# A minibinder against cysteine dioxygenase

A tryptophan on a beta strand is the landmark of this site on cysteine dioxygenase from Flavobacteriales. It shares the surface with tyrosines, methionines and several charged side chains.

Target sequence: MTPITTIEQLVECFEEAAPSEQVHILKRAQIPLSEFEAYASWESANYTRNCIARRDQFEFILLCWEKGVKTGIHDHAGQNCWVCQLQGTLSEVRFEDINGSLKPCYEGSLEPGSMSYMDDSMGYHLLENASEERAMTLHVYVNPIDSCQVYNEETASFETSEMEYHTQPIQNAKAS

Starting minibinder, 63 residues: LPKTKVDVEFRPAPDDPDSQLVIVFIQGESYTYKYDRSVSRATVYADVRKIIRDVLGVDNFEI

Folding the sequences together gives this model.
């Protein structure tokens, strides 16, 4: 069994794995943080989405979080999602929709080396870097997500949000 | 192959009356998850099965 110590090896192993083996590929990887730093980009008041790999059946995205930034409350468009904590700490809150009202139902944190899994049957969630340090996470979606539902607090309703990368390799750019 | 035995316990959260702790005992380890106390056991068990498979990487288990 080949060691998984580079991002290229991780993507190759994941692409060839049966669905039931995907979690084992992620848990087995021992990739130095410096491999991920090559994809990083930073914005002072937001998180960034940096595409590492996009395939028909999955995508790997590096998210870079300045201190104090968070997502909206969102779903995953029917896709399986892993969040692998690489640097720093994130908090996670999950929400369920009870009669049109979002209610917090779960809370936790991600420490470096830990992993979270979610799909839409587990509700909606929000991730936040509530610490005073930068954070980085690897997000793995079984099929790429181009849009998802994001809660708009002003209208008290979900809206479709288009998901775009802040950075991506040139070979992943679409023609249109 | 023998199934991995899993035990799940529900306990009050000592410092948060609106929460419950869900403790998963598996392979000699324990993992604690914090849920709102109103979350049904059926929902928690469905989540725990996914955690066992898709976070802990254990495919053949029984609760």
């Amino acid at each position: 069994m080949t060691p998984i110590t580079t991002i290229e090896q991780l993507v190759e192993c994941f692409e060839e794995a049966a669905p039931s083996e995907q979690v084992h590929i992620l848990k087995r990887a021992q990739i130095p943080l410096s491999e991920f730093e090559a994809y990083a980009s930073w914005e002072s008041a937001n998180y960034t989405r940096n595409c590492i790999a996009r395939r028909d059946q999955f995508e790997f995205i590096l998210l870079c979080w300045e201190k104090g930034v968070k997502t909206g409350i969102h779903d995953h468009a029917g896709q399986n999602c892993w969040v692998c904590q690489l640097q720093g700490t994130l908090s996670e809150v999950r929400f369920e929709d009870i009669n049109g009202s979002l209610k917090p139902c779960y809370e936790g944190s991600l420490e470096p080396g830990s992993m979270s899994y979610m799909d839409d049957s587990m509700g909606y969630h929000l991730l936040e870097n509530a610490s005073e340090e930068r954070a980085m996470t690897l997000h793995v979606y079984v099929n790429p997500i181009d849009s998802c539902q994001v809660y708009n607090e002003e209208t008290a309703s979900f809206e479709t949000s288009e998901m775009e990368y802040h950075t991506q390799p040139i070979q992943n750019a679409k023609a249109s | 192959l023998p199934k991995t035995k899993v035990d799940v316990e529900f306990r009050p959260a000592p410092d948060d009356p609106d929460s419950q702790l869900v403790i998963v005992f598996i392979q000699g380890e324990s993992y604690t998850y914090k849920y709102d106390r109103s979350v049904s056991r059926a929902t928690v068990y469905a989540d725990v099965r996914k955690i066992i498979r898709d976070v802990l990487g254990v495919d053949n288990f029984e609760i």

The binder meets the target in two main ways. Its third strand pairs with the backbone of target C105 and E107, while its helix lies across target W82, Y117, D119 and M122. Every structure here is modelled, and every verdict on binding is a prediction drawn from such a model, with nothing measured. Each design makes one or two swaps in the running best, initially the starting binder, and is compared with it. Swaps always name binder residues.

## The helix face and its surroundings

What does K50W do in the middle of the helix?

Result: Predicted affinity is far lower. Binder K50 rests against target Y117, D119 and M122, forming a salt bridge with D119 and a hydrogen bond with S121. With tryptophan, no reliable bound arrangement emerges. Losing the positive charge beside an aspartate is a likely cause, and the ring's bulk may add to it.

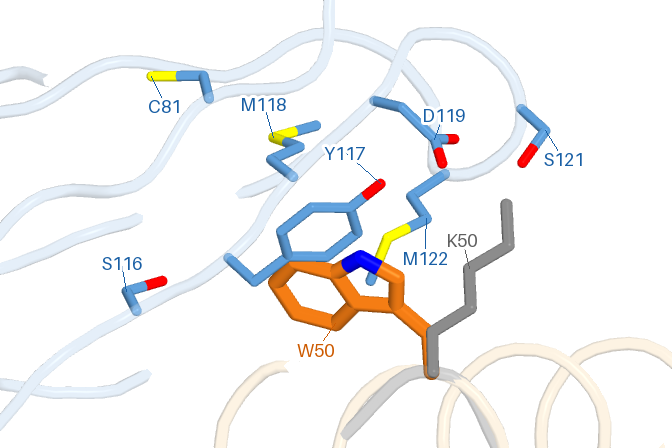
K50W is laid onto the earlier pose, with the old side chain gray, the new one orange and target residues, including Y117, D119 and M122, blue. Dashes in these pictures mark polar contacts in a single prediction; the text follows the consensus of the predictions, so the two can differ.

How does the binder fare with S38M/D47E, in the loop after the third strand and in the helix?

Result: This design is a much poorer predicted binder. Originally, binder S38 hydrogen-bonds to target K103, and binder D47 forms a salt bridge with target R94 while touching M122. The variant docks differently, with its M38 against target V23, W82, M115 and Y117 and its E47 hydrogen-bonded to target S20. These contacts apparently fail to make up for the original arrangement, though neither swap can be blamed alone.

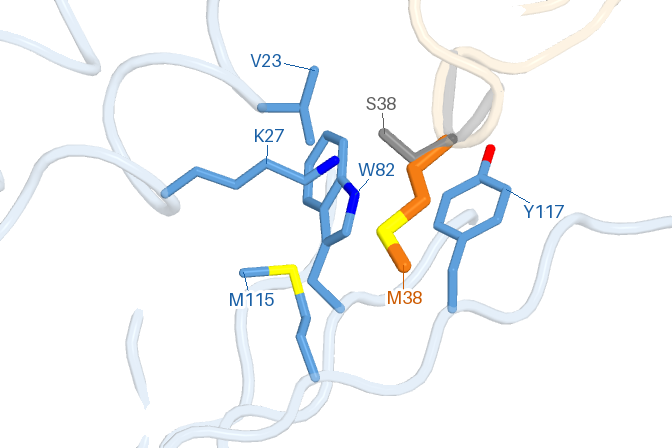
S38M is shown near target V23, W82, M115 and Y117, with the old binder laid onto the new pose.

What follows from L56F/D59P, at the helix's end and in the loop beyond it?

Result: The pair is predicted to diminish binding sharply. Binder L56 only grazes target K27, while binder D59 hydrogen-bonds to target H24 and lies near the like charge of E21. The variant cannot be placed with confidence. Proline would remove that side-chain hydrogen bond and constrain the loop, and phenylalanine might crowd the helix's end, but their effects are not separated.

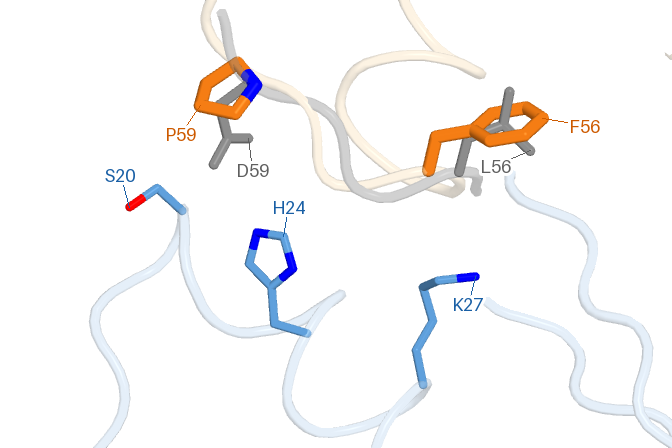
L56F/D59P is overlaid on the earlier pose beside target S20, H24 and K27.

What happens with K50E/V55M, both in the helix?

Result: Predicted affinity drops steeply, and the binding mode is uncertain. Glutamate would turn the salt bridge with target D119 into a meeting of like charges. Methionine would need to fit where binder V55 nestles against target S116 and Y117. Repulsion is a plausible cause, although either swap could contribute.

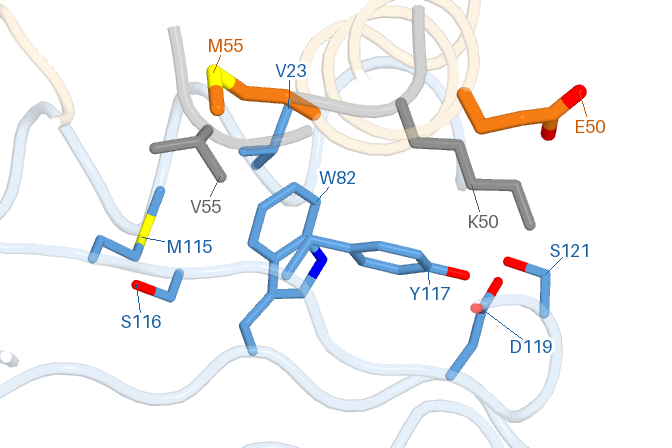
K50E/V55M is shown with target residues including W82, S116, Y117 and D119.

And D36F/K50W, in the third strand and the helix?

Result: The design is a far poorer predicted binder. Binder D36 forms a salt bridge with target K103 and pairs with the backbone of C105, so both swaps remove a charge partner. No dependable complex is modelled. Since K50W is already very costly alone, this says little about phenylalanine at binder position 36.

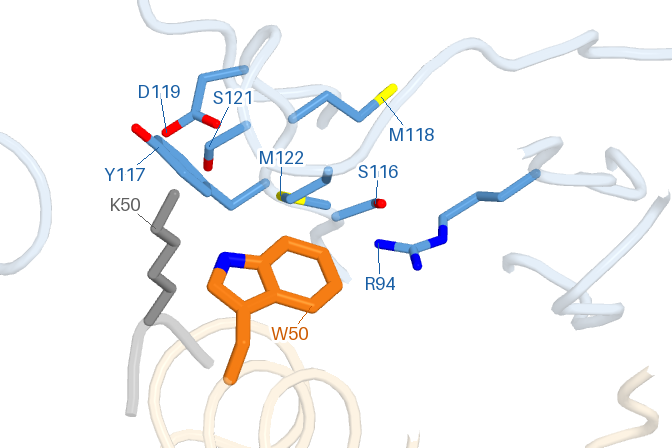
The K50W swap of this pair appears among target R94, Y117, D119 and M122.

## The strand pairing and the loops

What does K34F do in the third strand?

Result: Predicted affinity is much lower. Binder K34 engages target E107 through a backbone hydrogen bond, close packing and a salt bridge. The phenylalanine variant finds no convincing position. Its backbone could in principle still pair, which suggests that the lysine side chain matters.

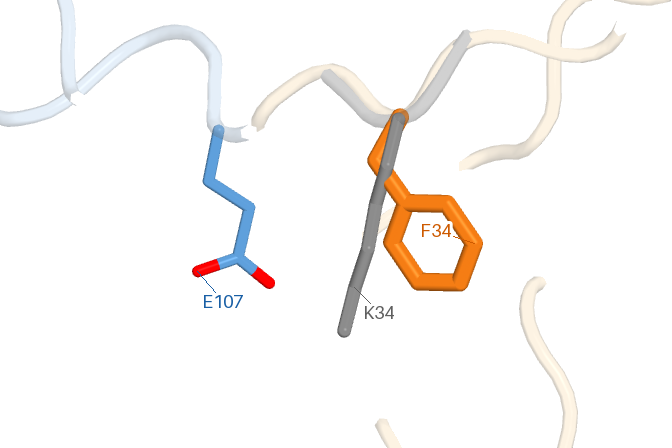
K34F is laid onto the earlier pose next to target E107.

How does S19F, in the second strand, compare?

Result: It is predicted to boost binding greatly. Binder S19 has no consistent contact with the target, whereas F19 lies against target E107. The ring probably spans a gap that serine is too short to cover, and even a glutamate offers carbon atoms to pack against. This design becomes the running best.

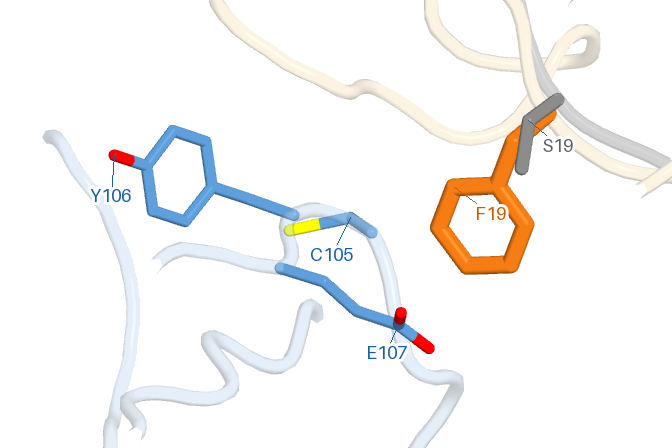
S19F is shown beside target C105, Y106 and E107.

What comes of G57Q, just past the helix?

Result: This is a much poorer predicted binder. Binder G57 lightly brushes target V23, H24 and K27, and with glutamine the docking is unresolved. A long side chain may not fit there, or may disturb the turn out of the helix.

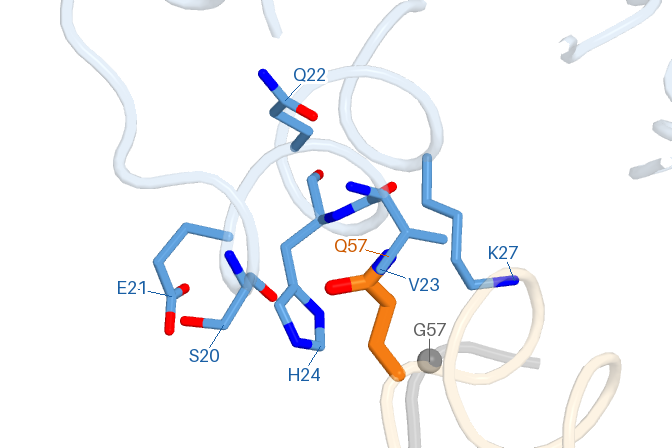
G57Q is superimposed on the earlier pose near target V23, H24 and K27.

What is the effect of V39K, in the loop before the helix?

Result: Predicted affinity is about the same. The binder trades valine's contact with target C105 for a salt bridge to target E96, and its F19 also reaches target Y106. The gains and the loss seem to balance, and the swap is not carried forward.

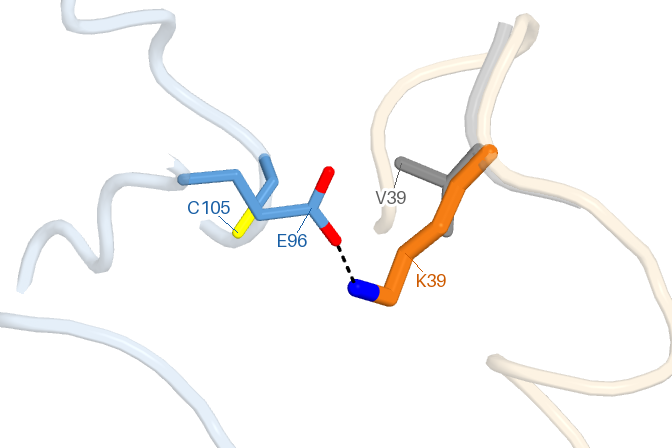
V39K is drawn with target E96 and C105.

What about V39Y at the same position?

Result: Tyrosine is predicted to diminish binding severely. Where binder V39 sits against target C105, the variant has no trustworthy placement. Since flexible lysine is tolerated, the likelier problem is fitting a broad, rigid ring.

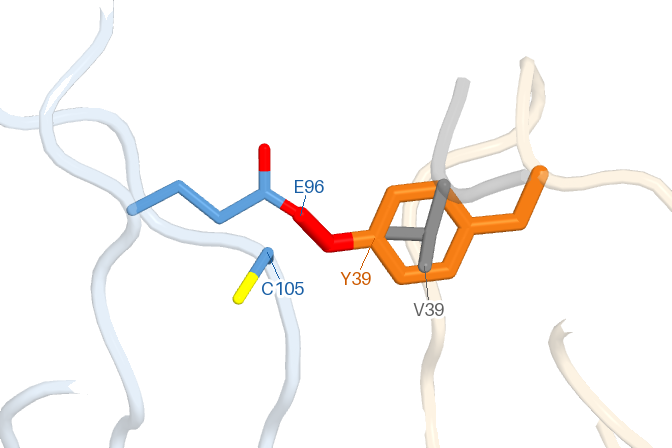
V39Y is drawn with target E96 and C105.

## Along the helix

How does the helix respond to D47Q/V55D?

Result: Predicted affinity is far lower. In the running best, binder D47 leans on target M122, while Q47 only skims target R94 and M122. Binder D55 keeps valine's contacts with target K27 and S116 but exchanges packing on Y117 for a hydrogen bond to its backbone. Binder K50 also stops packing on target Y117 and D119, and binder D54 on target W82. A charge in a nonpolar spot may loosen the helix's fit, though the pair does not isolate that effect.

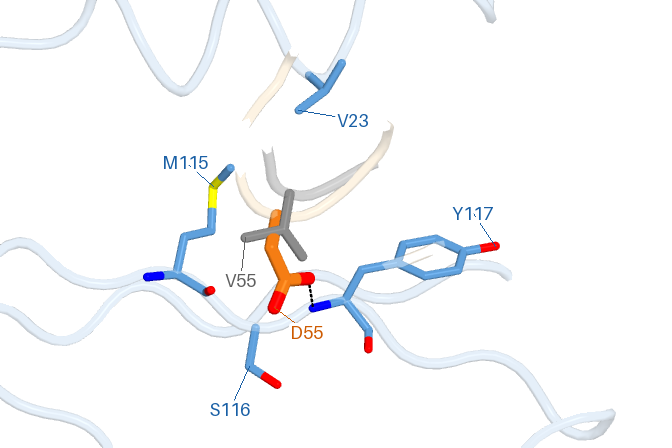
The V55D swap is shown among target V23, M115, S116 and Y117.

What does D47W do on this face of the helix?

Result: The design is a better predicted binder. Aspartate touches only target M122, while tryptophan covers target E96, C105 and M122 and hydrogen-bonds to the backbone of S121. A wide ring that can also donate a hydrogen bond seems to suit this mixed surface. Binder K50 gives up its own bond to target S121, and binder D54 its packing on target W82. D47W joins S19F in the running best.

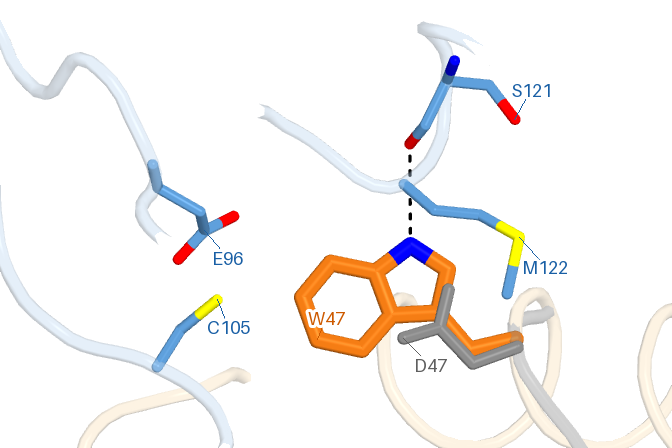
D47W is shown with target E96, C105, S121 and M122.

What happens with D54I, about two turns along?

Result: Predicted affinity is lower. Binder I54 keeps the backbone hydrogen bond to target W82 and the contact with Y117, and adds packing on W82. However, binder V55 loses its hold on target K27 and S116, and binder K50 stops packing on target D119 while regaining its bond to S121. Isoleucine branches close to the backbone and may nudge the helix, at its neighbours' expense.

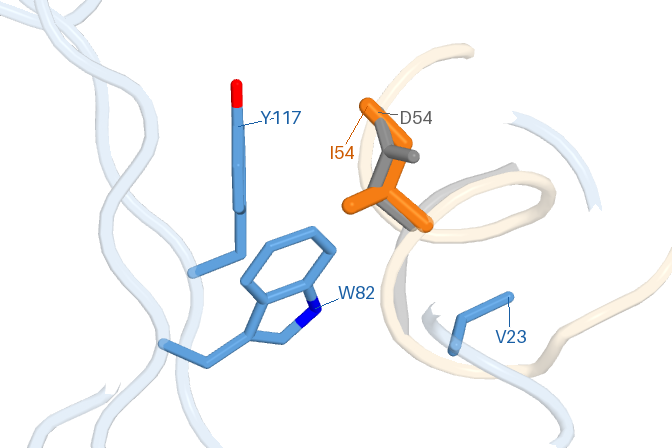
D54I appears beside target V23, W82 and Y117.

How does V55L fare, one residue on?

Result: Predicted binding is essentially unchanged. Leucine retains contact with target S116 and Y117 and extends to M115. The backbone hydrogen bond to target K27 passes from binder position 55 to L56, and binder G57 gains one to target H24, but binder D54 comes near the like charge of target D119. The site appears to tolerate a slightly larger nonpolar residue, and the running best keeps valine.

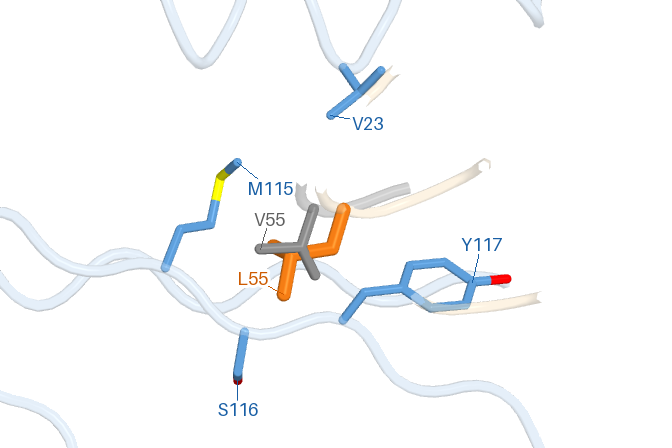
V55L is shown among target V23, M115, S116 and Y117.

What follows from T43E/L56E, toward opposite ends of the helix?

Result: Together they are predicted to diminish binding greatly. Binder T43 and L56 make only glancing contact with target E96 and K27, respectively, and the variant has no well-defined bound position. Binder E43 might repel target E96, or losing leucine might unsettle the binder's fold. The contacts do not settle the cause.

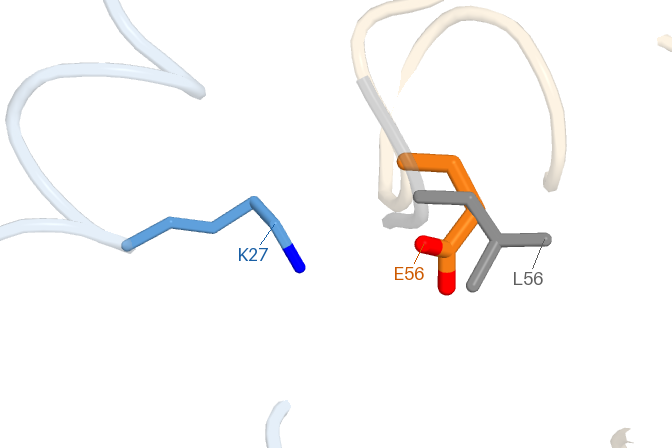
The L56E swap is shown near target K27.

## The rim of the interface

What does D16N/D36A do, in the loop before the second strand and in the third strand?

Result: Predicted affinity is higher. Asparagine removes a negative charge near target E107 and scarcely touches it. Alanine keeps the backbone pairing and packing with target C105 but gives up the salt bridge to K103. Binder S38 also loses its hydrogen bond to target K103, while binder F19 gains contact with target P104. Less repulsion and a better-seated ring may explain the gain, but neither swap can take sole credit. Both enter the running best.

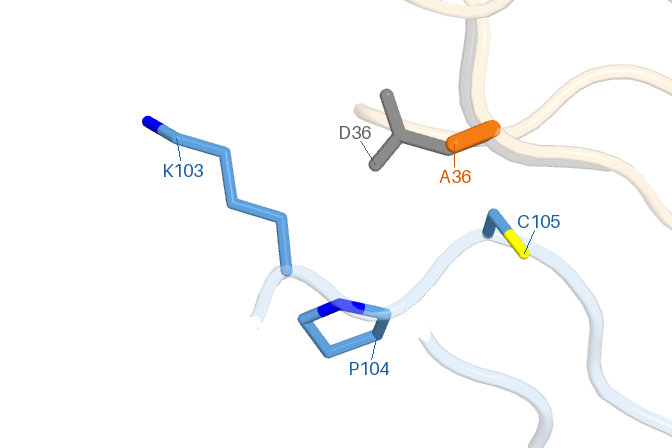
The D36A swap is shown with target K103, P104 and C105.

How does G57A compare, in the loop after the helix?

Result: Predicted affinity holds about level. Alanine settles against target V23, H24 and K27, which glycine only brushes. Taken with G57Q, this suggests room for a methyl group but little reward for it. Glycine stays.

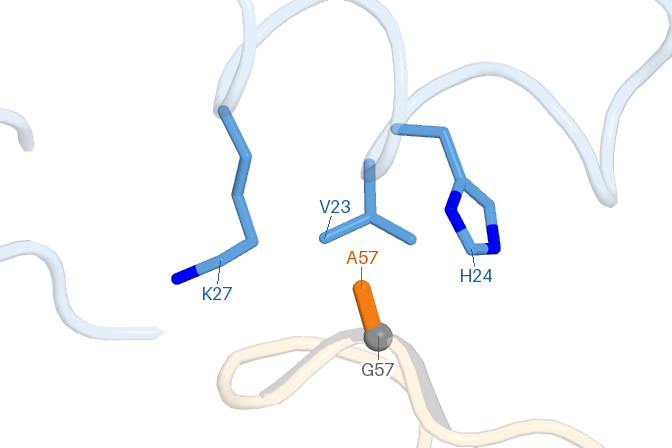
G57A is drawn with target V23, H24 and K27.

What is the effect of D54Y in the helix?

Result: The design is a roughly equal predicted binder. Tyrosine keeps aspartate's contacts with target W82 and Y117 and adds packing on W82, while binder K50 regains contact with target Y117. Unlike isoleucine, it leaves its neighbours' contacts intact, which may be why it is tolerated. The swap is not kept.

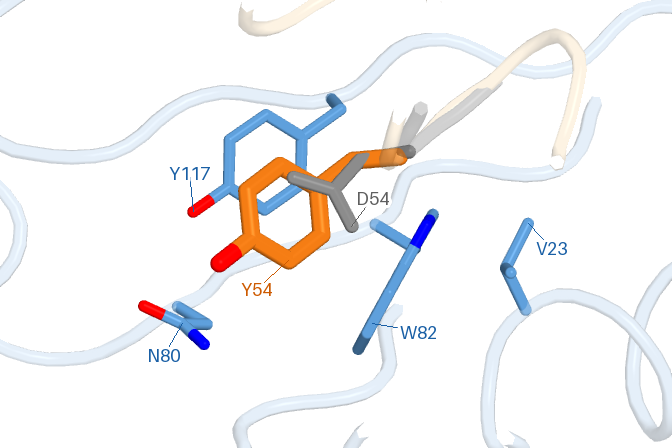
D54Y is shown beside target V23, N80, W82 and Y117.

## The whole interface

The overall best design carries D16N/S19F/D36A/D47W. It is a far better predicted binder than the start, and its interface is modelled with confidence.

Final sequence: LPKTKVDVEFRPAPDNPDFQLVIVFIQGESYTYKYARSVSRATVYAWVRKIIRDVLGVDNFEI

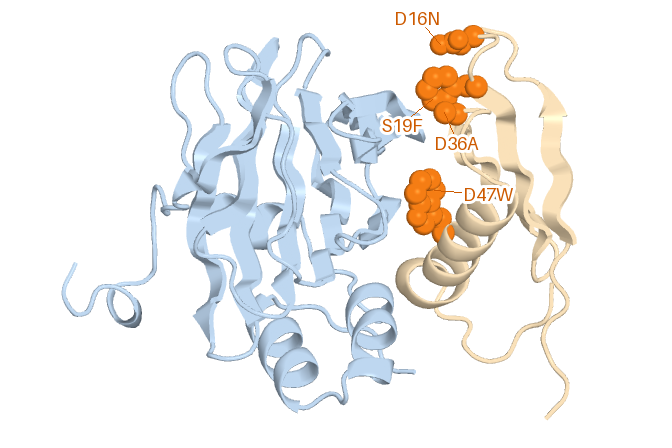
The final complex shows the target in pale blue and the binder in pale orange, with side chains that differ from the start as orange spheres.

The predictions favor a binder strand whose positions 34 and 36 pair with the backbone of target E107 and C105, with binder Y33 and Y35 against target Y106. They favor lysines at binder positions 34 and 50, opposite target E107 and D119. Large rings help at two binder positions: phenylalanine at 19, over target P104, Y106 and E107, and tryptophan at 47, against target E96, C105 and M122. Neutral residues at binder positions 16 and 36 are favored as a pair.

Elsewhere on the binder, the models accept valine or leucine at 55, glycine or alanine at 57, valine or lysine at 39, and aspartate or tyrosine at 54. They argue against rings at 34, 39 or 50, isoleucine at 54 and glutamine at 57. New acidic residues along the helix also look risky, although they appear only in paired swaps. Added contact alone does not ensure higher predicted affinity, so each swap is best judged together with what its neighbours gain or lose.